Target, ribonuclease P/MRP protein subunit POP5 from Guillardia theta: MVRLKSRYLIVEMIWSSTNQDCACPSGVSKGVVMQAVKDSVLRNFGDVGMARLQNRMQIKYFNPLANIFIIRSNRAWHSMLWNAIFFIRHIKDHDVCCMVHRSVAMPRSCHKEALPIIQAKHKATRALTKIKVEEKEFDAEAQQHEEALLAMDF

Starting design, a 94-residue minibinder: QDEEKLKKLEKKVKKLFKKKDNDDDSDDPDDDEFKNKIIDPFKELLNFIYKFNKKMADLSHPGNKKEVMKKYRKKRERLQALMKIFIKLFFEFQ

Predicted starting complex, target first:
Amino acid sequence: MVRLKSRYLIVEMIWSSTNQDCACPSGVSKGVVMQAVKDSVLRNFGDVGMARLQNRMQIKYFNPLANIFIIRSNRAWHSMLWNAIFFIRHIKDHDVCCMVHRSVAMPRSCHKEALPIIQAKHKATRALTKIKVEEKEFDAEAQQHEEALLAMDF
Amino acid sequence: QDEEKLKKLEKKVKKLFKKKDNDDDSDDPDDDEFKNKIIDPFKELLNFIYKFNKKMADLSHPGNKKEVMKKYRKKRERLQALMKIFIKLFFEFQ
Repeated sequence: MVRLKSRYLIVEMIWSSTNQDCACPSGVSKGVVMQAVKDSVLRNFGDVGMARLQNRMQIKYFNPLANIFIIRSNRAWHSMLWNAIFFIRHIKDHDVCCMVHRSVAMPRSCHKEALPIIQAKHKATRALTKIKVEEKEFDAEAQQHEEALLAMDF
Repeated sequence: QDEEKLKKLEKKVKKLFKKKDNDDDSDDPDDDEFKNKIIDPFKELLNFIYKFNKKMADLSHPGNKKEVMKKYRKKRERLQALMKIFIKLFFEFQ
């Protein structure tokens, strides 16, 4: 039995149309983001790049409140995926900068590295919208996404 | 410092592309020459993008988000131009 080695990229989406803290723009879903990643791999690295990445490339966690997703890649070609993500300019007609925070090898390290980043983003969003957003509803949604991170399937 | 590193990389890539246009008659390119002249600068580009992206992610705050995005976008366009040159080179060697 051959053990396939993976990398997990923790990616933040920063939207130019939103000032600081909004959740993902309307219509931006896990599937839409995945297609944008695929399109960038094809645009920058062609069919060869896609063939190298497609079997292991999958978004394993999507947090639209923190604007963070975690995408799995094979170890051999994860830097190609990192670069493809860097070159994403638009997701569903919204201008975006995709910033890769971490590349981690171990599932346990993924939780350990991602949770503080996500919690910091939740805090920042809460602090900037505290006057105009129902605090109970925000906290419940944030907790749900943090629990989903810990239950993440690899 | 990042700007100086990027300018040096841009110069290396321009020389590589210009040398290919001017190189007329080397009949036996070897794997080491291809590796050293094309693959090593490509790896340098990938490493620059990796370090730059991580630096921007570490610097990003709600208070400086617009400034960070502006710098990111400017560098992204220049780096995209370099990446397109390597993509052309790789496809021409297939």

The site combined a helical face of the target, bearing Trp82, Asn83, Phe86 and Phe87, with strands bearing Ile14 and Cys97 to Arg102. The binder met it mainly through helices 2 and 3. All structures and binding outcomes here were computed, and none was measured experimentally. Each step tested a mutation on the template, meaning the best design up to that point.

## Step 1: A57T

For the binder carrying A57T, predicted association was strongly disfavored relative to the template. Ala57, in helix 2, had packed against the target's His101. Threonine kept that contact, but the binder's Asn53 lost its packing on target Met99. A branched, partly polar side chain may have fitted poorly here, and alanine was retained.

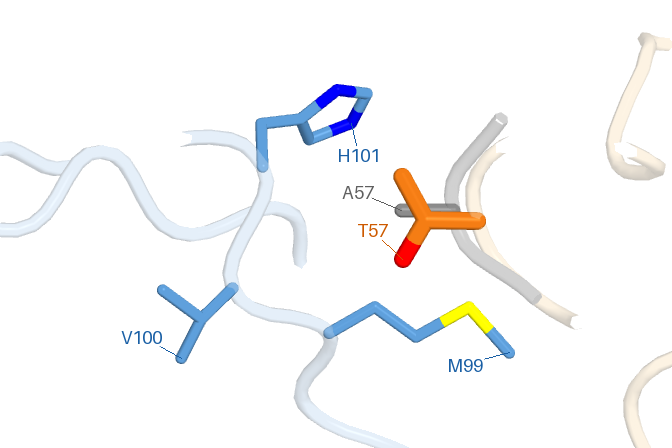
A57T beside target Met99, Val100 and His101, with the old side chain in gray, the new one in orange and target residues in blue. Here and below, any dashes link polar atoms that lie close in one sampled model; some don't hold up in repeat predictions, and the text doesn't count them.

## Step 2: K65H

With K65H engineered in, the binder was predicted to be a tighter partner. Lys65, in helix 3, had lain against the target's Ile14 and Gln20, whereas histidine touched only Ile14. A compact, mostly neutral ring may have suited that hydrophobic residue better than a flexible, charged chain. The mutation entered the template.

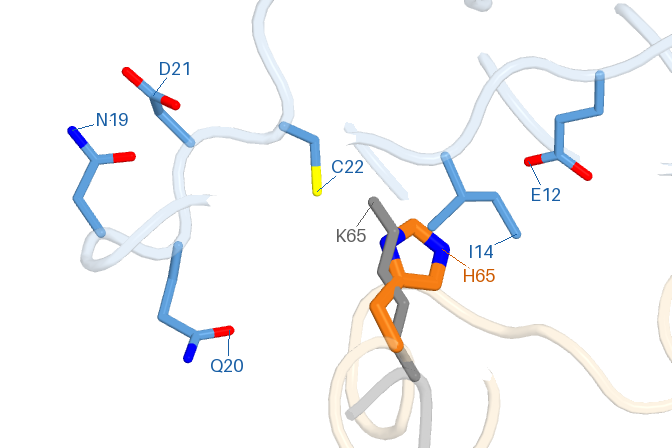
K65H with target residues including Ile14 and Gln20.

## Step 3: Y50M

The Y50M variant was predicted to stabilize binding. Tyr50, in helix 2, had rested on the target's Trp82, and methionine reached Ser79 as well. The binder's Asn53 gained packing and a hydrogen bond with Trp82 while losing its packing on target Val100, and the backbone of binder Leu46 formed a hydrogen bond with target Asn83. The slimmer, more flexible side chain probably let helix 2 seat better. Met50 joined His65 in the template.

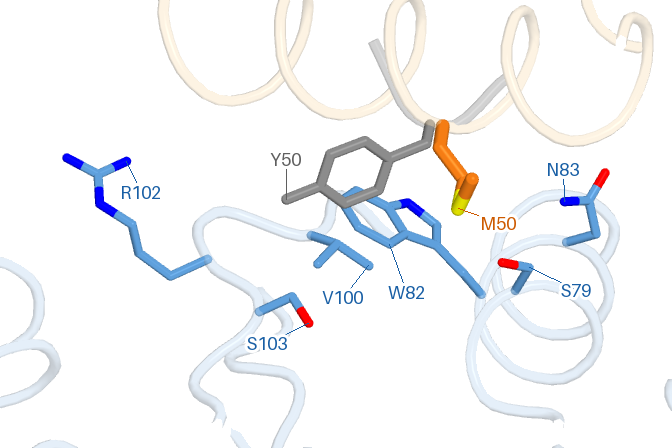
Y50M with target residues including Ser79, Trp82 and Asn83.

## Step 4: A57L

With A57L, modelled association was less favorable than for the template. Leucine packed on the target's Met99 and His101, just as alanine now did. However, binder Asn53 lost its hydrogen bond to Trp82 and its packing on Phe86, and binder Leu46 lost its hydrogen bond to Asn83. A new contact between binder Ile87 and target Asn44 did not compensate. The extra bulk may have shifted helix 2, so Ala57 stayed.

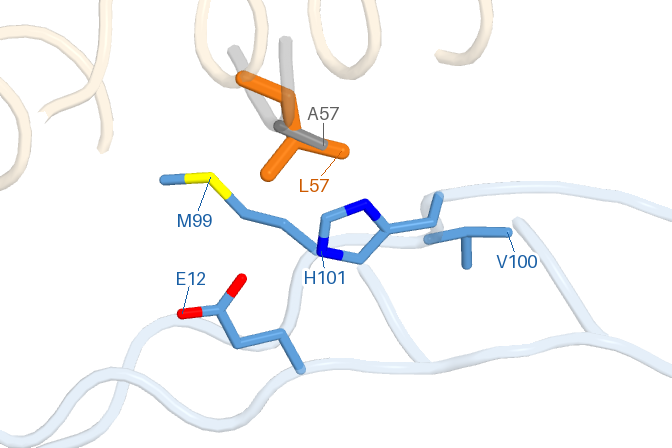
A57L near target Glu12, Met99, Val100 and His101.

## Step 5: N64G

Introducing N64G made the binder a looser predicted partner. Position 64, in the loop before helix 3, made no lasting contact with the target as either residue, so contacts did not explain the result. Glycine may have made the loop too flexible. Asn64 was kept.

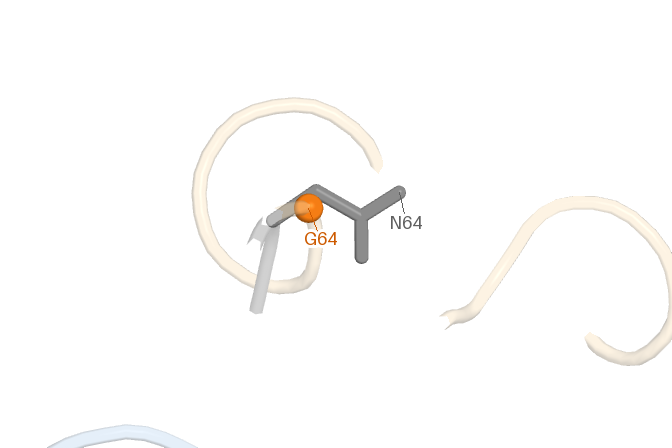
N64G, with no target residue close enough to be drawn.

## Step 6: K54M

The K54M change was roughly neutral for computed binding. Lys54, in helix 2, had placed its positive charge near the target's Arg102. Methionine removed that pairing and packed on target Trp82 and His101. These apparent gains brought no clear benefit, perhaps because the original repulsion was weak, and the template kept lysine.

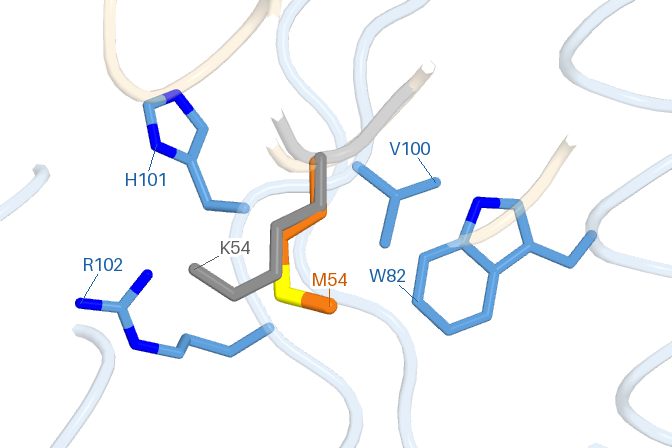
K54M near target Trp82, Val100, His101 and Arg102.

## Step 7: A57D

For the A57D binder, predicted association was far less favorable than for the template. Alanine had nestled against the target's Met99 and His101, but with aspartate the complex could not be placed reliably, so its contacts were unknown. Burying a carboxylate there would probably be costly. Together with threonine and leucine, this suggested a need for a small, nonpolar residue, and Ala57 remained.

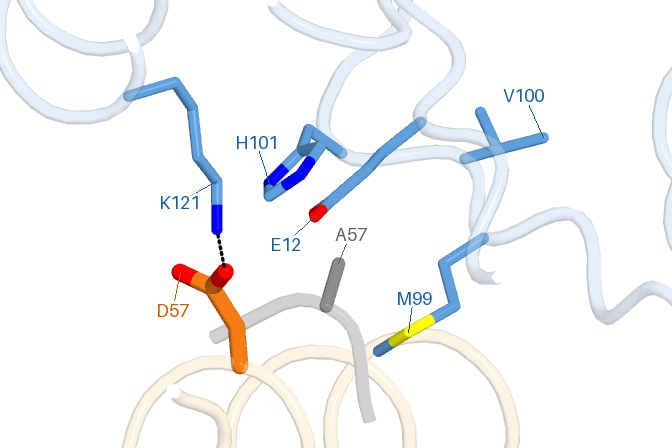
A57D near target residues including Glu12, Met99 and His101.

## Step 8: E77Q

Given E77Q, the binder was expected to hold the target about as tightly as before. Glu77, in helix 3, had formed a salt bridge with the target's Arg89, while neutral glutamine made no persistent contact. The bridge apparently contributed little, as is common when water competes for charged groups. The mutation was not adopted.

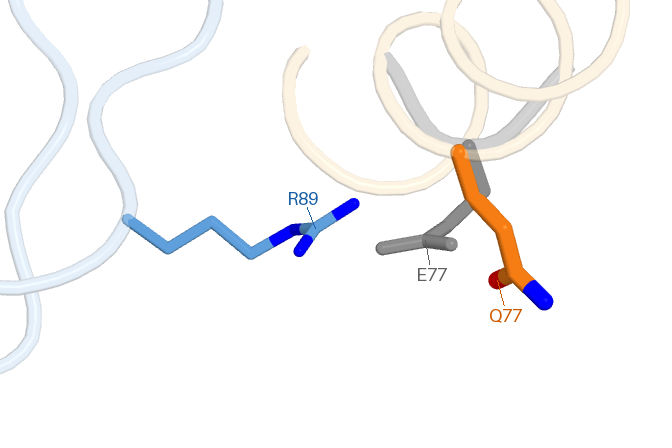
E77Q beside target Arg89.

## Step 9: D58E

The D58E variant had little effect on predicted binding. Asp58, in helix 2, had paired with the target's Arg102 in the starting design but had no stable contact in the current template. The longer glutamate did not restore the salt bridge, and Asp58 stayed.

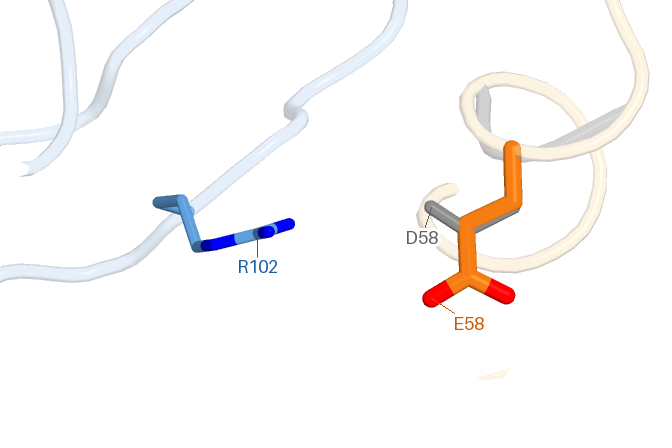
D58E near target Arg102.

## Step 10: Q80F

With Q80F, modelled association was on par with the template. Gln80, in helix 3, had hydrogen-bonded to the target's Asn44 and Arg89 and packed on Phe87. Phenylalanine kept only the packing, and binder Ile87 switched from target Phe45 to Asn44. Aromatic contact may have offset the lost bonds, or those bonds may have mattered little. Glutamine was retained.

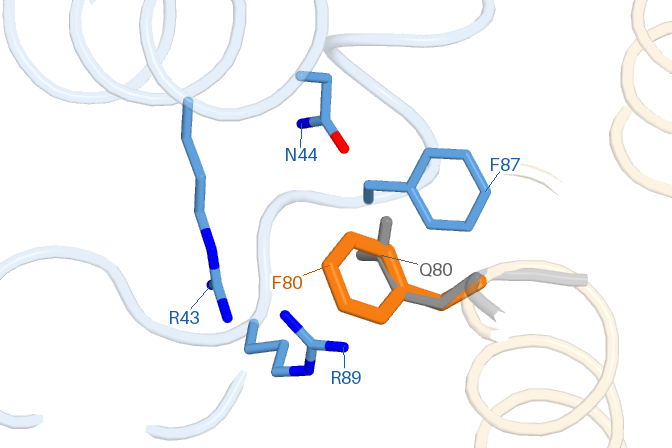
Q80F among target Arg43, Asn44, Phe87 and Arg89.

## Step 11: Y72V

Building in Y72V left the binder an essentially unchanged partner in the prediction. Tyr72, in helix 3, had packed on the target's Phe86, Cys97 and Met99 and hydrogen-bonded to the backbone of Phe86 and Cys98. Valine kept just the Cys97 and Met99 packing. Binder Asn53 also lost packing on Trp82, and binder Val68 on Met99.

Meanwhile, binder Met69 reached target Val96, and binder Arg73 formed a salt bridge with target Asp95. These gains may have balanced the losses. The template kept Tyr72.

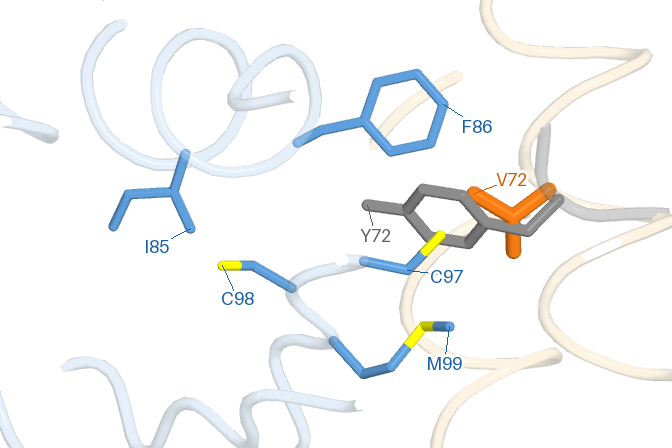
Y72V with target residues including Phe86, Cys97, Cys98 and Met99.

## Step 12: F52W

The F52W mutation was about neutral for predicted binding. Both aromatic residues packed from helix 2 onto the target's Phe86. The larger indole found no further partner, and binder Asn53 lost its packing on target Trp82. Phe52 was left in place.

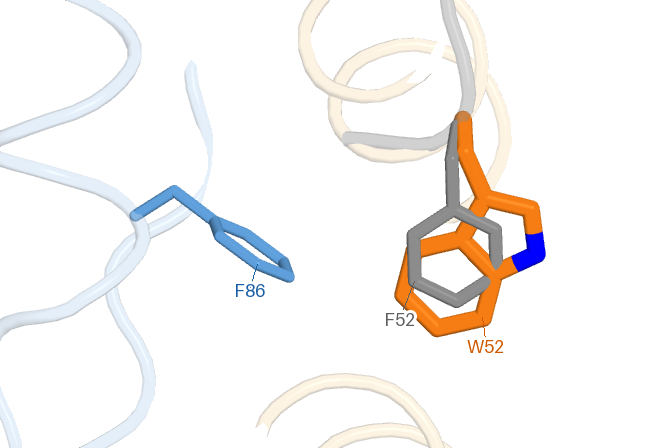
F52W beside target Phe86.

## Step 13: R73N

For the binder carrying R73N, computed association was comparable to the template's. Arg73, in helix 3, had hydrogen-bonded to the target's Ser16, whereas the shorter asparagine only grazed Cys97. That bond therefore seemed dispensable, but the mutation offered no advantage and was set aside.

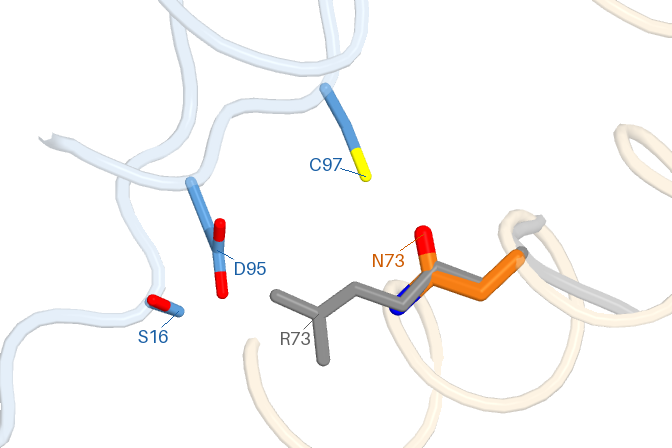
R73N near target Ser16, Asp95 and Cys97.

## Step 14: R76Q

With R76Q in place, the binder was predicted to be about as tight a partner as before. Arg76, in helix 3, had packed on the target's Phe86, Phe87 and Arg89 and hydrogen-bonded to the backbone of Ile88 and Val96, despite sharing Arg89's charge. Glutamine kept the phenylalanine packing and bonded instead to Arg89 and the backbone of Phe86.

Binder Glu77 and Gln80 lost their polar links to Arg89, while binder Arg73 gained packing on it and a bond to its backbone. Binder Met69 reached target Val96. The network appeared to rearrange without net benefit, and Arg76 stayed.

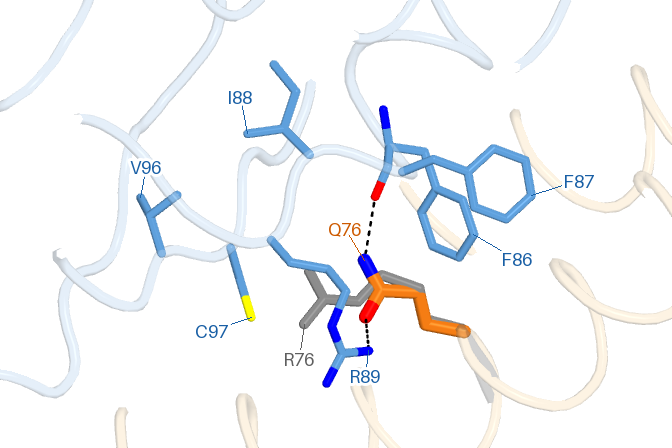
R76Q with target residues including Phe86, Phe87, Ile88, Arg89 and Val96.

## Step 15: S60D

The S60D variant was predicted to destabilize binding. Ser60, in the loop after helix 2, had lightly brushed the target's Ile14, Met99 and Lys121. Aspartate put a negative charge near target Glu12, a likely source of repulsion. Binder Asn53 lost its hydrogen bond to Trp82, and binder Pro62 and Val68 lost packing on Ala124 and Met99, respectively. New packing by binder Leu46, Met69 and Arg73 did not make up the difference, and serine was kept.

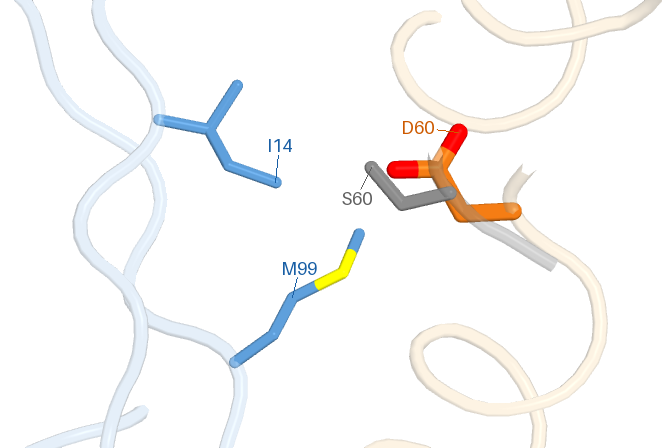
S60D near target Ile14 and Met99.

## The final design and the target's preferences

The best design carried Y50M and K65H: QDEEKLKKLEKKVKKLFKKKDNDDDSDDPDDDEFKNKIIDPFKELLNFIMKFNKKMADLSHPGNHKEVMKKYRKKRERLQALMKIFIKLFFEFQ

It was predicted to bind far better than the starting design, with a confidently modelled interface.

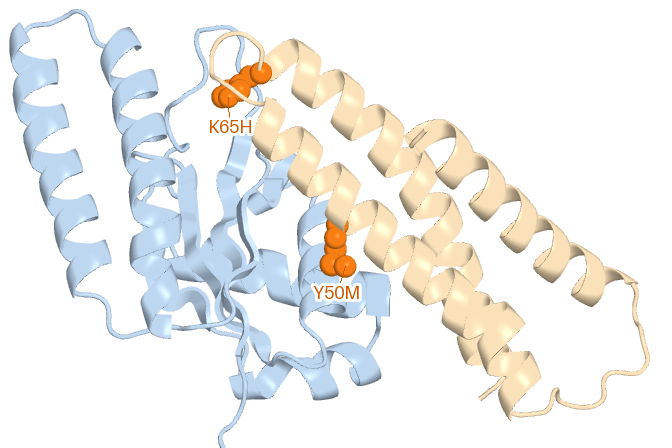
The final complex, with the target in pale blue, the binder in pale orange and side chains that differ from the start as orange spheres.

The predictions favored hydrophobic cover for the target's Phe45, Phe86, Phe87 and Met99, supplied by binder Phe42, Ile49, Phe52, Met56, Val68, Leu79, Met83 and Ile87, with Met69 against Ile14 and Cys97. Binder Asn53 added hydrogen bonds to Trp82 and the backbone of Cys98 and Val100. Most of these positions were never mutated, so their importance was inferred from contacts alone.

Among the tested binder positions, the predictions favored flexible methionine at 50 against Trp82, histidine at 65 against Ile14, and small alanine at 57 against Met99 and His101. Positions 52, 54, 58, 72, 73, 76, 77 and 80 each tolerated the replacement tried, even where hydrogen bonds or a salt bridge were lost. The changes to avoid, by these predictions, were a larger or more polar residue at 57, a negative charge at 60 near the target's Glu12, and glycine at loop position 64.